The binder, an antibody Fv, covered a highly charged surface of the SnoaL-like polyketide cyclase from Rhodococcus tukisamuensis: a helical face bearing arginines and glutamates, a glycine-rich loop ending in an aspartate, and neighbouring loops and strands. All structures and binding effects described here were predicted by computation, and none was measured experimentally.

Target sequence: MQSTDVSEAAKAVVRRNTEEVQGGGDFEVFDQLFADDFLDHTPQPNMIPTKEGVRDLYQRLRTAFPDFHADIHWQAADGGLVTTFKTYRGTHLGAFLGVEPTGREVQFETVDAMRVRDGRIVEHWGVANLFSLMQQLGGFPKADS

Starting Fv: VH: EVQLVQSGAEVKKPGASVKVSCKASGYTSTIDAIHWVRQAPGQGLEWMGRIYPDNGFTNYAQKFQGRVTMTRDTSISTAYMELSRLRSDDTAVYYCARKAILYWGQGTLVTVSS VL: QSVLTQPPSVSEAPRQRVTISCSGSSSSSVINGAHWYQQLPGKAPKLLIYYSVLREAGVSDRFSGSKSGTSASLAISGLQSEDEADYYCAAKDPNNSRWVFGGGTKLTVL

Predicted complex (target, then binder):
């Protein structure tokens, strides 16, 4: 298998996670696609950096944004390491990041890198434009001290 | 394995409405996002829209905006597509599909004739 | 308005190889990956290839997919008479999250 074929297969695994798991809520596919020893190098502040941590985050996202989905704009890969730039979209109908539902339609960008090995996602690094999201939701919590 | 089973064929007159059902069979307490696609006789496939699983949000193809309504009943794992103000050129096989249009139901023939 | 362009028909002899193209004509690229379906007369479409390069379980390895730029391709090797069918590609438009099908390609095995 040529290096190009490995990268295209890895990109497709990430696209499948984006469409079926993140956008479709298919946690059977999640279990198939994420390695049991998966490591998240950039977990959200209150999430564990494991497969179960990502499952919890994806479930929380769908609870807060029942129409949660993503549109991929581009991908780049080096072997099995896939970088994806995408826009997440949803309607704020449940509590998220300490903000009660606002009913607003939101969108925010993310860039992540996922290492794919043998058709499974084994590592993740990512950043998301959460500052923009919090502004769309009506700002930040006030200091109480 | 989850399968999509659709309601039976329908014959309608112009101006009527039709409502096609799509039931997800198998063991699950959730329903995927469901897409609807149609195929007129001798023609290609045409995406009509989708309904998201949790709160019933919809995204319709522009051509069907205003005539199509997609709904779901999660208690019976069933999605519905209703097309109103039928015309003869709405005669088609209507398919539901799941998992980003990967897996399809068997199709429902809707015939619109005077 | 998104358009995916496929050749209306292709033909090739038994045991030979054929390739069917699927090209975006505007902002509707195949960046999210194309799905490929086989449709036999009177039947629902059957998934062959998804996200451009993944092969569905139970599908013969004579079927393969590839992606280059704004195009995707389905290749069928070792052509057999039962491969005669209509073939469709589909992709999601990254600007509006709507799905688009190609016009379909009728394959004849001569």
């Amino acid at each position: 298998m040529q290096s190009t074929d490995v990268s295209e297969a890895a990109k497709a695994v990430v696209r499948r996670n984006t469409e079926e798991v993140q956008g479709g809520g298919d946690f059977e596919v999640f279990d198939q696609l994420f390695a049991d020893d998966f490591l998240d190098h950039t977990p959200q502040p209150n999430m564990i950096p494991t497969k179960e941590g990502v499952r919890d985050l994806y479930q929380r996202l769908r609870t807060a944004f029942p129409d949660f989905h993503a549109d991929i704009h581009w991908q780049a890969a080096d072997g099995g390491l896939v970088t994806t730039f995408k826009t997440y979209r949803g309607t704020h109908l449940g509590a998220f990041l300490g903000v009660e539902p606002t009913g607003r339609e939101v969108q925010f960008e993310t860039v992540d890198a996922m290492r794919v090995r043998d058709g499974r996602i084994v590592e993740h690094w990512g950043v998301a434009n959460l500052f923009s999201l919090m502004q769309q939701l009506g700002g930040f919590p006030k200091a109480d001290s | 394995e989850v399968q999509l089973v659709q309601s039976g064929a329908e014959v309608k007159k112009p101006g009527a409405s039709v409502k096609v059902s799509c039931k997800a069979s198998g063991y699950t307490s959730t329903i995927d996002a469901i897409h609807w696609v149609r195929q007129a006789p001798g023609q290609g496939l045409e995406w009509m829209g989708r309904i998201y699983p949790d709160n019933g949000f919809t995204n319709y193809a522009q051509k069907f905006q205003g005539r199509v309504t997609m709904t779901r009943d999660t208690s019976i794992s069933t999605a519905y597509m209703e097309l109103s103000r039928l015309r003869s050129d709405d005669t088609a096989v209507y398919y539901c599909a799941r998992k980003a249009i990967l897996y399809w139901g068997q199709g429902t023939l809707v015939t619109v004739s005077s | 308005q998104s358009v995916l362009t496929q050749p209306p028909s292709v033909s090739e002899a038994p045991r030979q190889r054929v390739t069917i193209s699927c090209s975006g004509s505007s902002s509707s690229s195949v960046i999210n990956g194309a799905h490929w379906y086989q449709q036999l007369p009177g039947k629902a479409p059957k998934l062959l290839i998804y996200y451009s390069v993944l092969r569905e379980a139970g599908v013969s390895d004579r079927f393969s997919g590839s992606k280059s730029g704004t195009s995707a391709s389905l290749a069928i090797s070792g052509l057999q008479s039962e491969d005669e069918a209509d073939y469709y590609c589909a992709a999601k438009d990254p600007n509006n999250s709507r799905w688009v099908f190609g016009g379909g390609t009728k394959l004849t095995v001569l």

Numbering is sequential along each chain. Binder residues are marked heavy or light, and unmarked residues belong to the target.

## Step 1: Heavy 52 and light 94

With heavy Y52->N + light P94->I, the Fv was far less likely to bind, by the model, than the starting design. Heavy Y52 had rested against D67, while light P94 only grazed D71 and I72. The variant could not be placed reliably, so lost aromatic packing was only a possible cause.

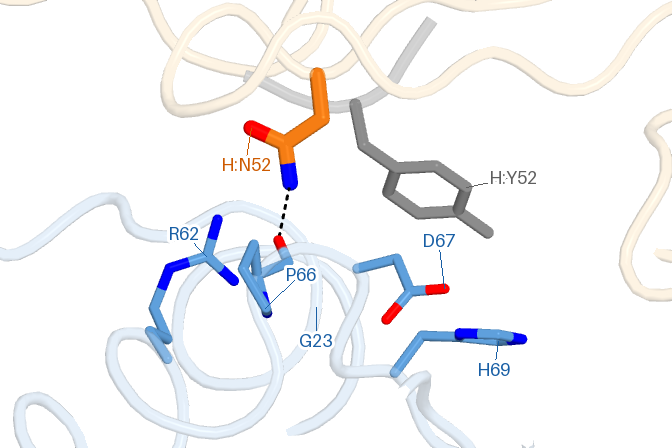
Heavy Y52->N near R62, P66 and D67, with the old side chain gray, the new one orange and target residues blue. The close-ups each come from a single predicted structure, whose polar contacts are dashed; the text follows the consensus of the predictions, so the two can differ.

## Step 2: Two serines in CDR-H1

Heavy I31->S + heavy D32->S was predicted to strengthen binding, and the variant became the current lead. Heavy D32 had held a negative charge near D26; serine packed there instead, probably relieving repulsion. Heavy S31 brushed the G24 to E28 stretch, where isoleucine had made no steady contact. Heavy Y52 gained packing on G24, although light K92 lost its salt bridge to D71.

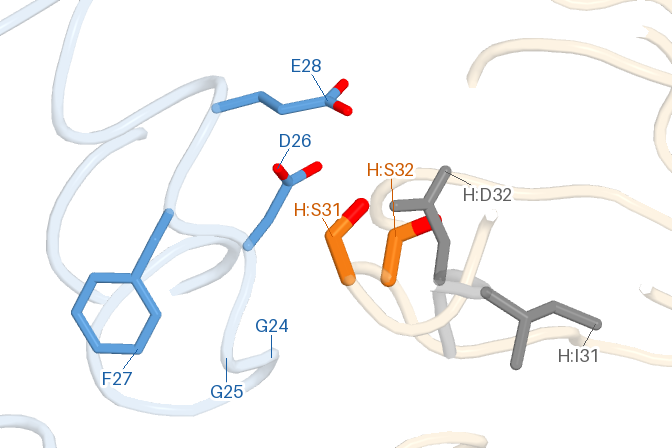
Heavy I31->S + heavy D32->S beside G24 to E28, with the old binder superimposed on the new pose.

## Step 3: Arginine at light 32

Light N32->R was predicted to be severely damaging. The asparagine had made a backbone hydrogen bond with R15, and no dependable pose emerged for the variant. A long, positive side chain may have crowded the site and repelled R15.

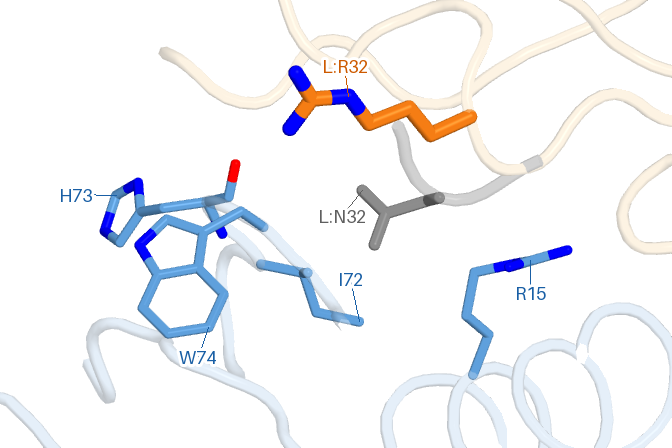
Light N32->R overlaid on the earlier pose, near R15, I72 and W74.

## Step 4: Leucine at heavy 100

The modelled interface deteriorated with heavy A100->L. Alanine had only skimmed E19 and E20. Leucine packed against E20, but light I31 lost its packing on I72, light W99 its packing on E19, and light K92 its hydrogen bond to the A70 backbone. The added bulk seemed to unsettle the light chain.

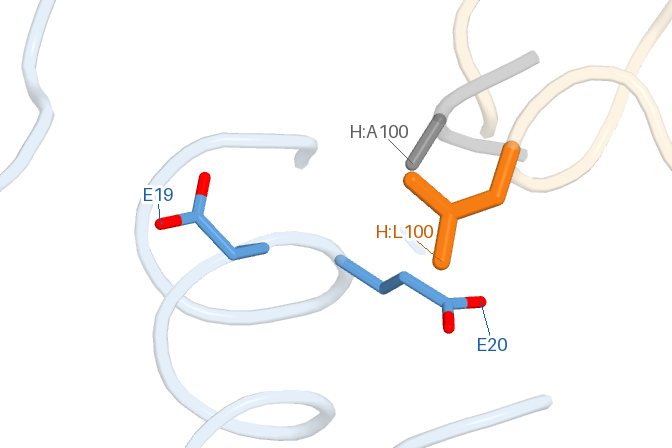
Heavy A100->L beside E19 and E20.

## Step 5: Heavy 100 and light 33

Heavy A100->L + light G33->Q was predicted to bind worse than the current lead. This time leucine held no steady contact, and glutamine merely brushed R15 and E19, little more than glycine had done. Light K67 gained a salt bridge to E8, among other additions, but light Y51 lost its backbone hydrogen bond with R15, and light-chain packing on I72 and E19 thinned.

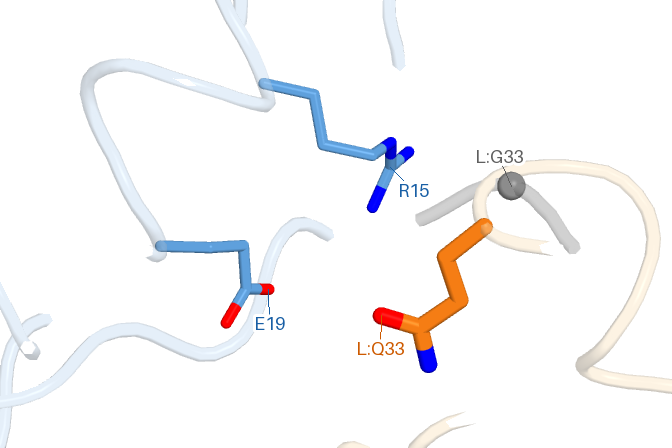
Light G33->Q beside R15 and E19.

## Step 6: Asparagine at heavy 100

Heavy A100->N was predicted to weaken binding. Asparagine only grazed E19, while light N32 traded its bond with R15 for one to I72, and light-chain packing on A12 and E19 diminished. Since polar and nonpolar replacements both fell behind alanine, size was the likelier problem.

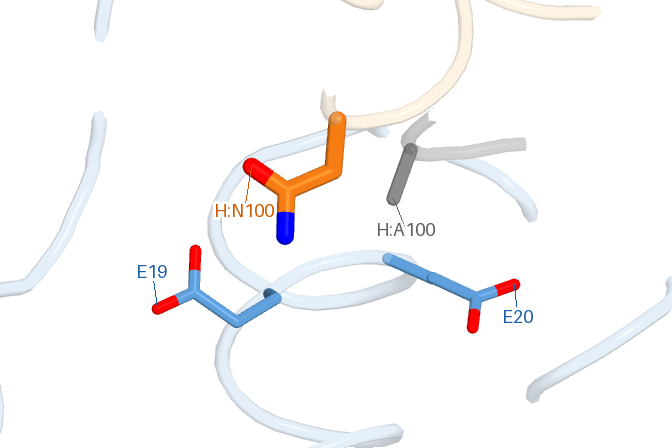
Heavy A100->N beside E19 and E20.

## Step 7: Heavy 32 and light 50

The modelled interface deteriorated sharply under heavy S32->Y + light Y50->D. The new tyrosine kept the packing on D26 and added a hydrogen bond to it. Light D50, however, gave up the ring's contact with R16 and brought a negative charge near E20. That looked the more costly edit, though neither was tested alone.

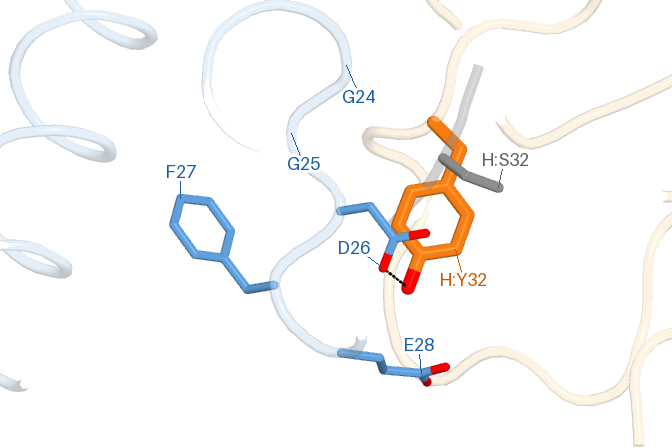
Heavy S32->Y near G24, D26 and E28.

## Step 8: Heavy 99 and light 33

Heavy K99->E + light G33->L made binding far less likely, by the model. Heavy K99 had lain against V29 and formed a salt bridge with D26, while light G33 had scarcely reached R15. The variant had no reliable pose. Charge reversal beside D26 was a plausible cause, and the leucine's bulk may have contributed.

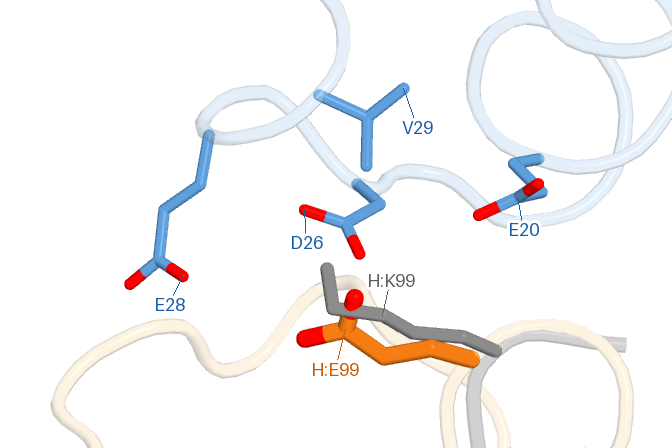
Heavy K99->E overlaid on the earlier pose, near E20, D26, E28 and V29.

## Step 9: Light 32 and light 53

Light N32->Q + light V53->R was predicted to bind much worse. The edits replaced the residue hydrogen-bonded to R15 and a compact valine resting on E8. Both new side chains were longer and may have fitted poorly, but without a trustworthy pose the cause stayed open.

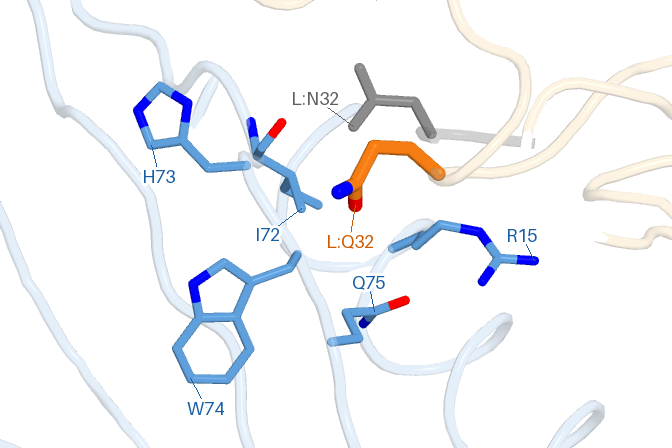
Light N32->Q overlaid on the earlier pose, near R15 and I72 to Q75.

## Step 10: Heavy 99 and light 32

The modelled interface improved with heavy K99->R + light N32->D, and both edits were carried forward. Lysine had formed a salt bridge with D26 alone; arginine's broader charged group reached E28 too, despite lying near R16. Light D32 kept the backbone hydrogen bond with R15 and added a salt bridge to it. Light K92 also recovered its bridge to D71. Better charge pairing probably explained the gain, but the two edits' shares could not be separated.

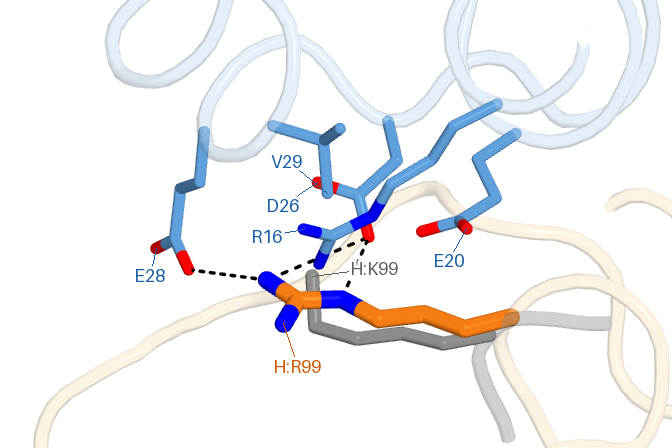
Heavy K99->R among R16, D26, E28 and V29.

## Step 11: Heavy 52 and heavy 99

Heavy Y52->N + heavy R99->Q was predicted to be damaging. Asparagine replaced the tyrosine's packing on D67 with glancing contacts. Glutamine stayed against V29 and hydrogen-bonded to R16, but surrendered the salt bridges to D26 and E28. Either loss could have accounted for the decline.

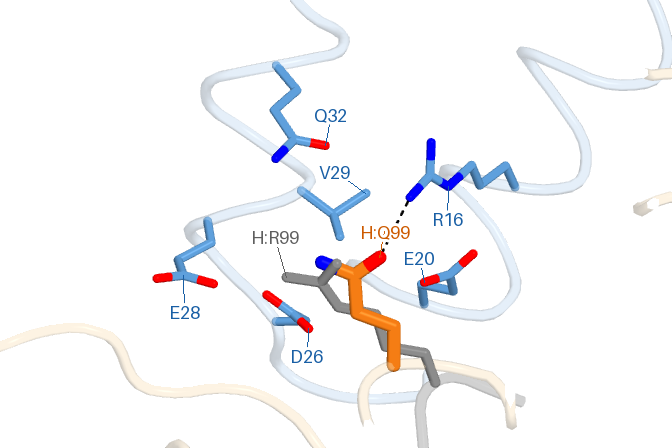
Heavy R99->Q near R16, D26, E28 and V29.

## Step 12: Serine at light 96

Light N96->S was predicted to be tolerated, with essentially no change, and was not kept. Neither side chain made steady contact with the target, which probably explained the indifference.

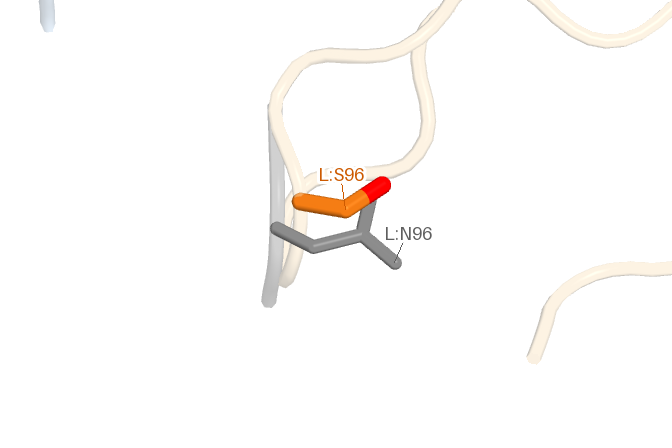
Light N96->S, with no target residue close enough to draw.

## Step 13: Leucine at heavy 33

Heavy A33->L was predicted to be advantageous and joined the current lead. Alanine had shared a backbone-to-backbone hydrogen bond with G24; leucine packed against that glycine, whose lack of a side chain presumably left room. Heavy F57 gained packing on T91 and heavy R98 a salt bridge to D26. Together these apparently outweighed the loss of hydrogen bonds to the G25 and P66 backbones.

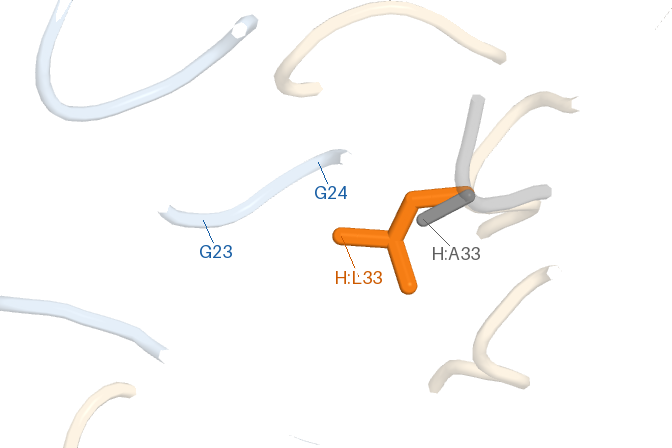
Heavy A33->L beside G23 and G24.

## Step 14: Heavy 57 and light 50

Predicted binding weakened with heavy F57->N + light Y50->E. Phenylalanine had spanned D67, T91 and L93, whereas asparagine packed only on D67. Light E50 exchanged packing on R16 for a salt bridge, but sat near the like-charged E20. New hydrogen bonds to G23 and D67 came with the loss of the bridges from heavy D54 to R62 and heavy R98 to D26. Polar contacts seemed a poor substitute for one or both rings.

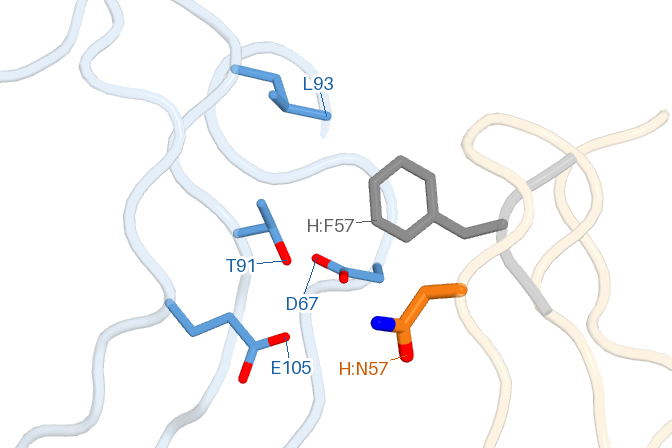
Heavy F57->N near D67, T91 and L93.

## Step 15: Heavy 99 and heavy 102

Heavy R99->P + heavy L102->M left the Fv less likely to bind, by the model. Methionine settled against E20, which leucine had only brushed. Proline also touched E20, but lacked arginine's contact with V29 and its bridges to D26 and E28. Heavy R98 lost its bridge too, suggesting that the acidic patch had been left poorly matched.

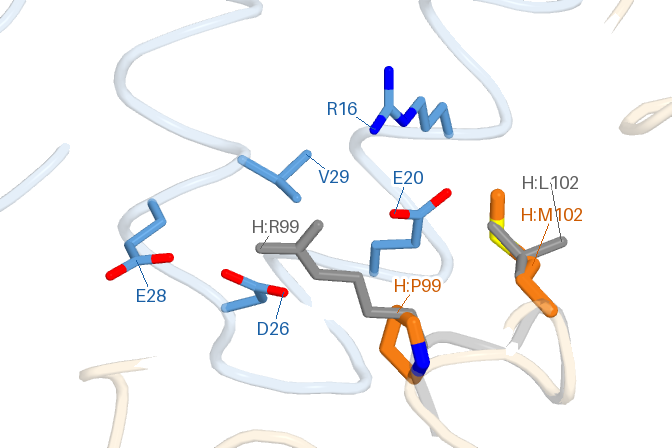
Heavy R99->P + heavy L102->M near E20, D26, E28 and V29.

## Step 16: Isoleucine at heavy 31

The reversion heavy S31->I left predicted binding about the same, and serine stayed. Its faint contacts with G24 and G25 disappeared at no evident cost. Although tested in a later design, this pointed to heavy D32->S as the useful edit in step 2.

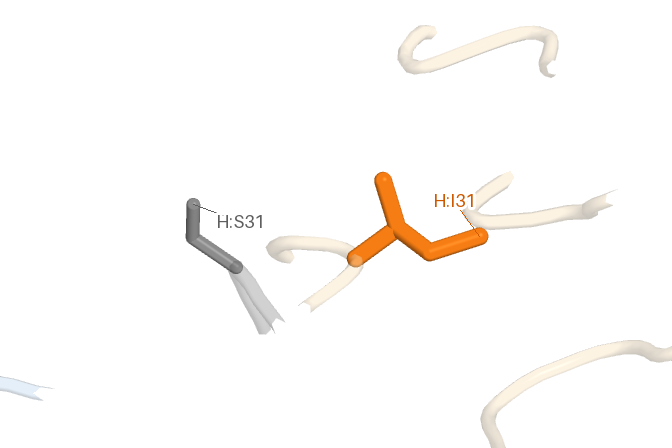
Heavy S31->I, with no target residue near enough to show.

## Step 17: Heavy 52 and light 92

Heavy Y52->W + light K92->T was predicted to bind worse. Tryptophan preserved the packing on D67 and added a hydrogen bond to the G23 backbone. Threonine, however, hardly reached E19, whereas lysine had formed salt bridges with E19 and D71 and a hydrogen bond to the A70 backbone. Losing that network was the likelier cause, leaving tryptophan's own effect unresolved.

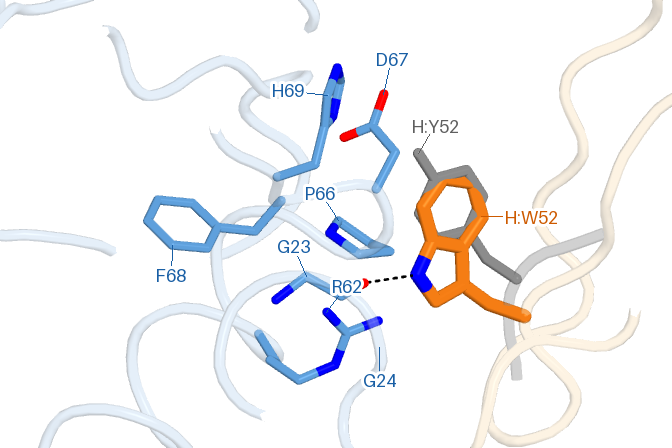
Heavy Y52->W near G23, R62, P66 and D67.

## The resulting design and the target's preferences

The best design was the one from step 13, predicted to bind far better than the start. It carried heavy I31->S + heavy D32->S + heavy A33->L + heavy K99->R + light N32->D.

Final Fv: VH: EVQLVQSGAEVKKPGASVKVSCKASGYTSTSSLIHWVRQAPGQGLEWMGRIYPDNGFTNYAQKFQGRVTMTRDTSISTAYMELSRLRSDDTAVYYCARRAILYWGQGTLVTVSS VL: QSVLTQPPSVSEAPRQRVTISCSGSSSSSVIDGAHWYQQLPGKAPKLLIYYSVLREAGVSDRFSGSKSGTSASLAISGLQSEDEADYYCAAKDPNNSRWVFGGGTKLTVL

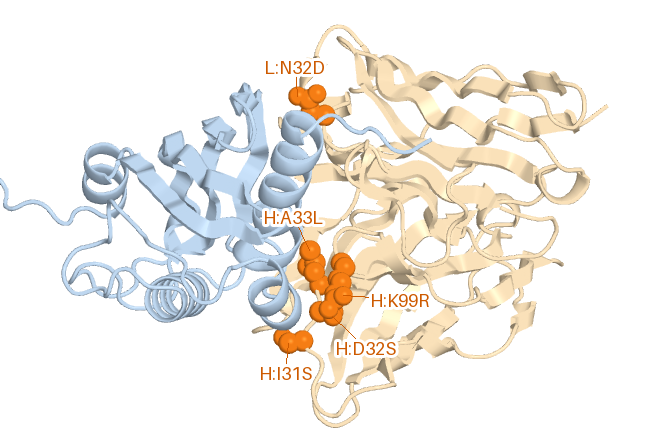
The final complex, with the target pale blue, the binder pale orange and side chains that differ from the start as orange spheres.

The predictions favored charges matched to each patch of the target: arginines at heavy 98 and 99 by the acidic D26 and E28 patch, aspartate at light 32 against R15, and lysine at light 92 between E19 and D71. At the glycine-rich loop they favored a small, neutral residue at heavy 32 and leucine at heavy 33.

They also supported keeping aromatic rings at heavy 52 and 57 over D67, T91 and L93, and at light 50 against R16, although this evidence, like much of that for the charges, came from paired edits. Light Y51 spread across the helix from A12 to E20 and heavy D54 paired with R62, but neither was varied, nor was heavy R98. Heavy 31 and light 96 tolerated the swaps tried.

By the model, the things to avoid were acidic side chains facing D26 or E20, arginine at light 32, residues larger than alanine at heavy 100, and edits that gave up the salt bridges of heavy 99 or light 92.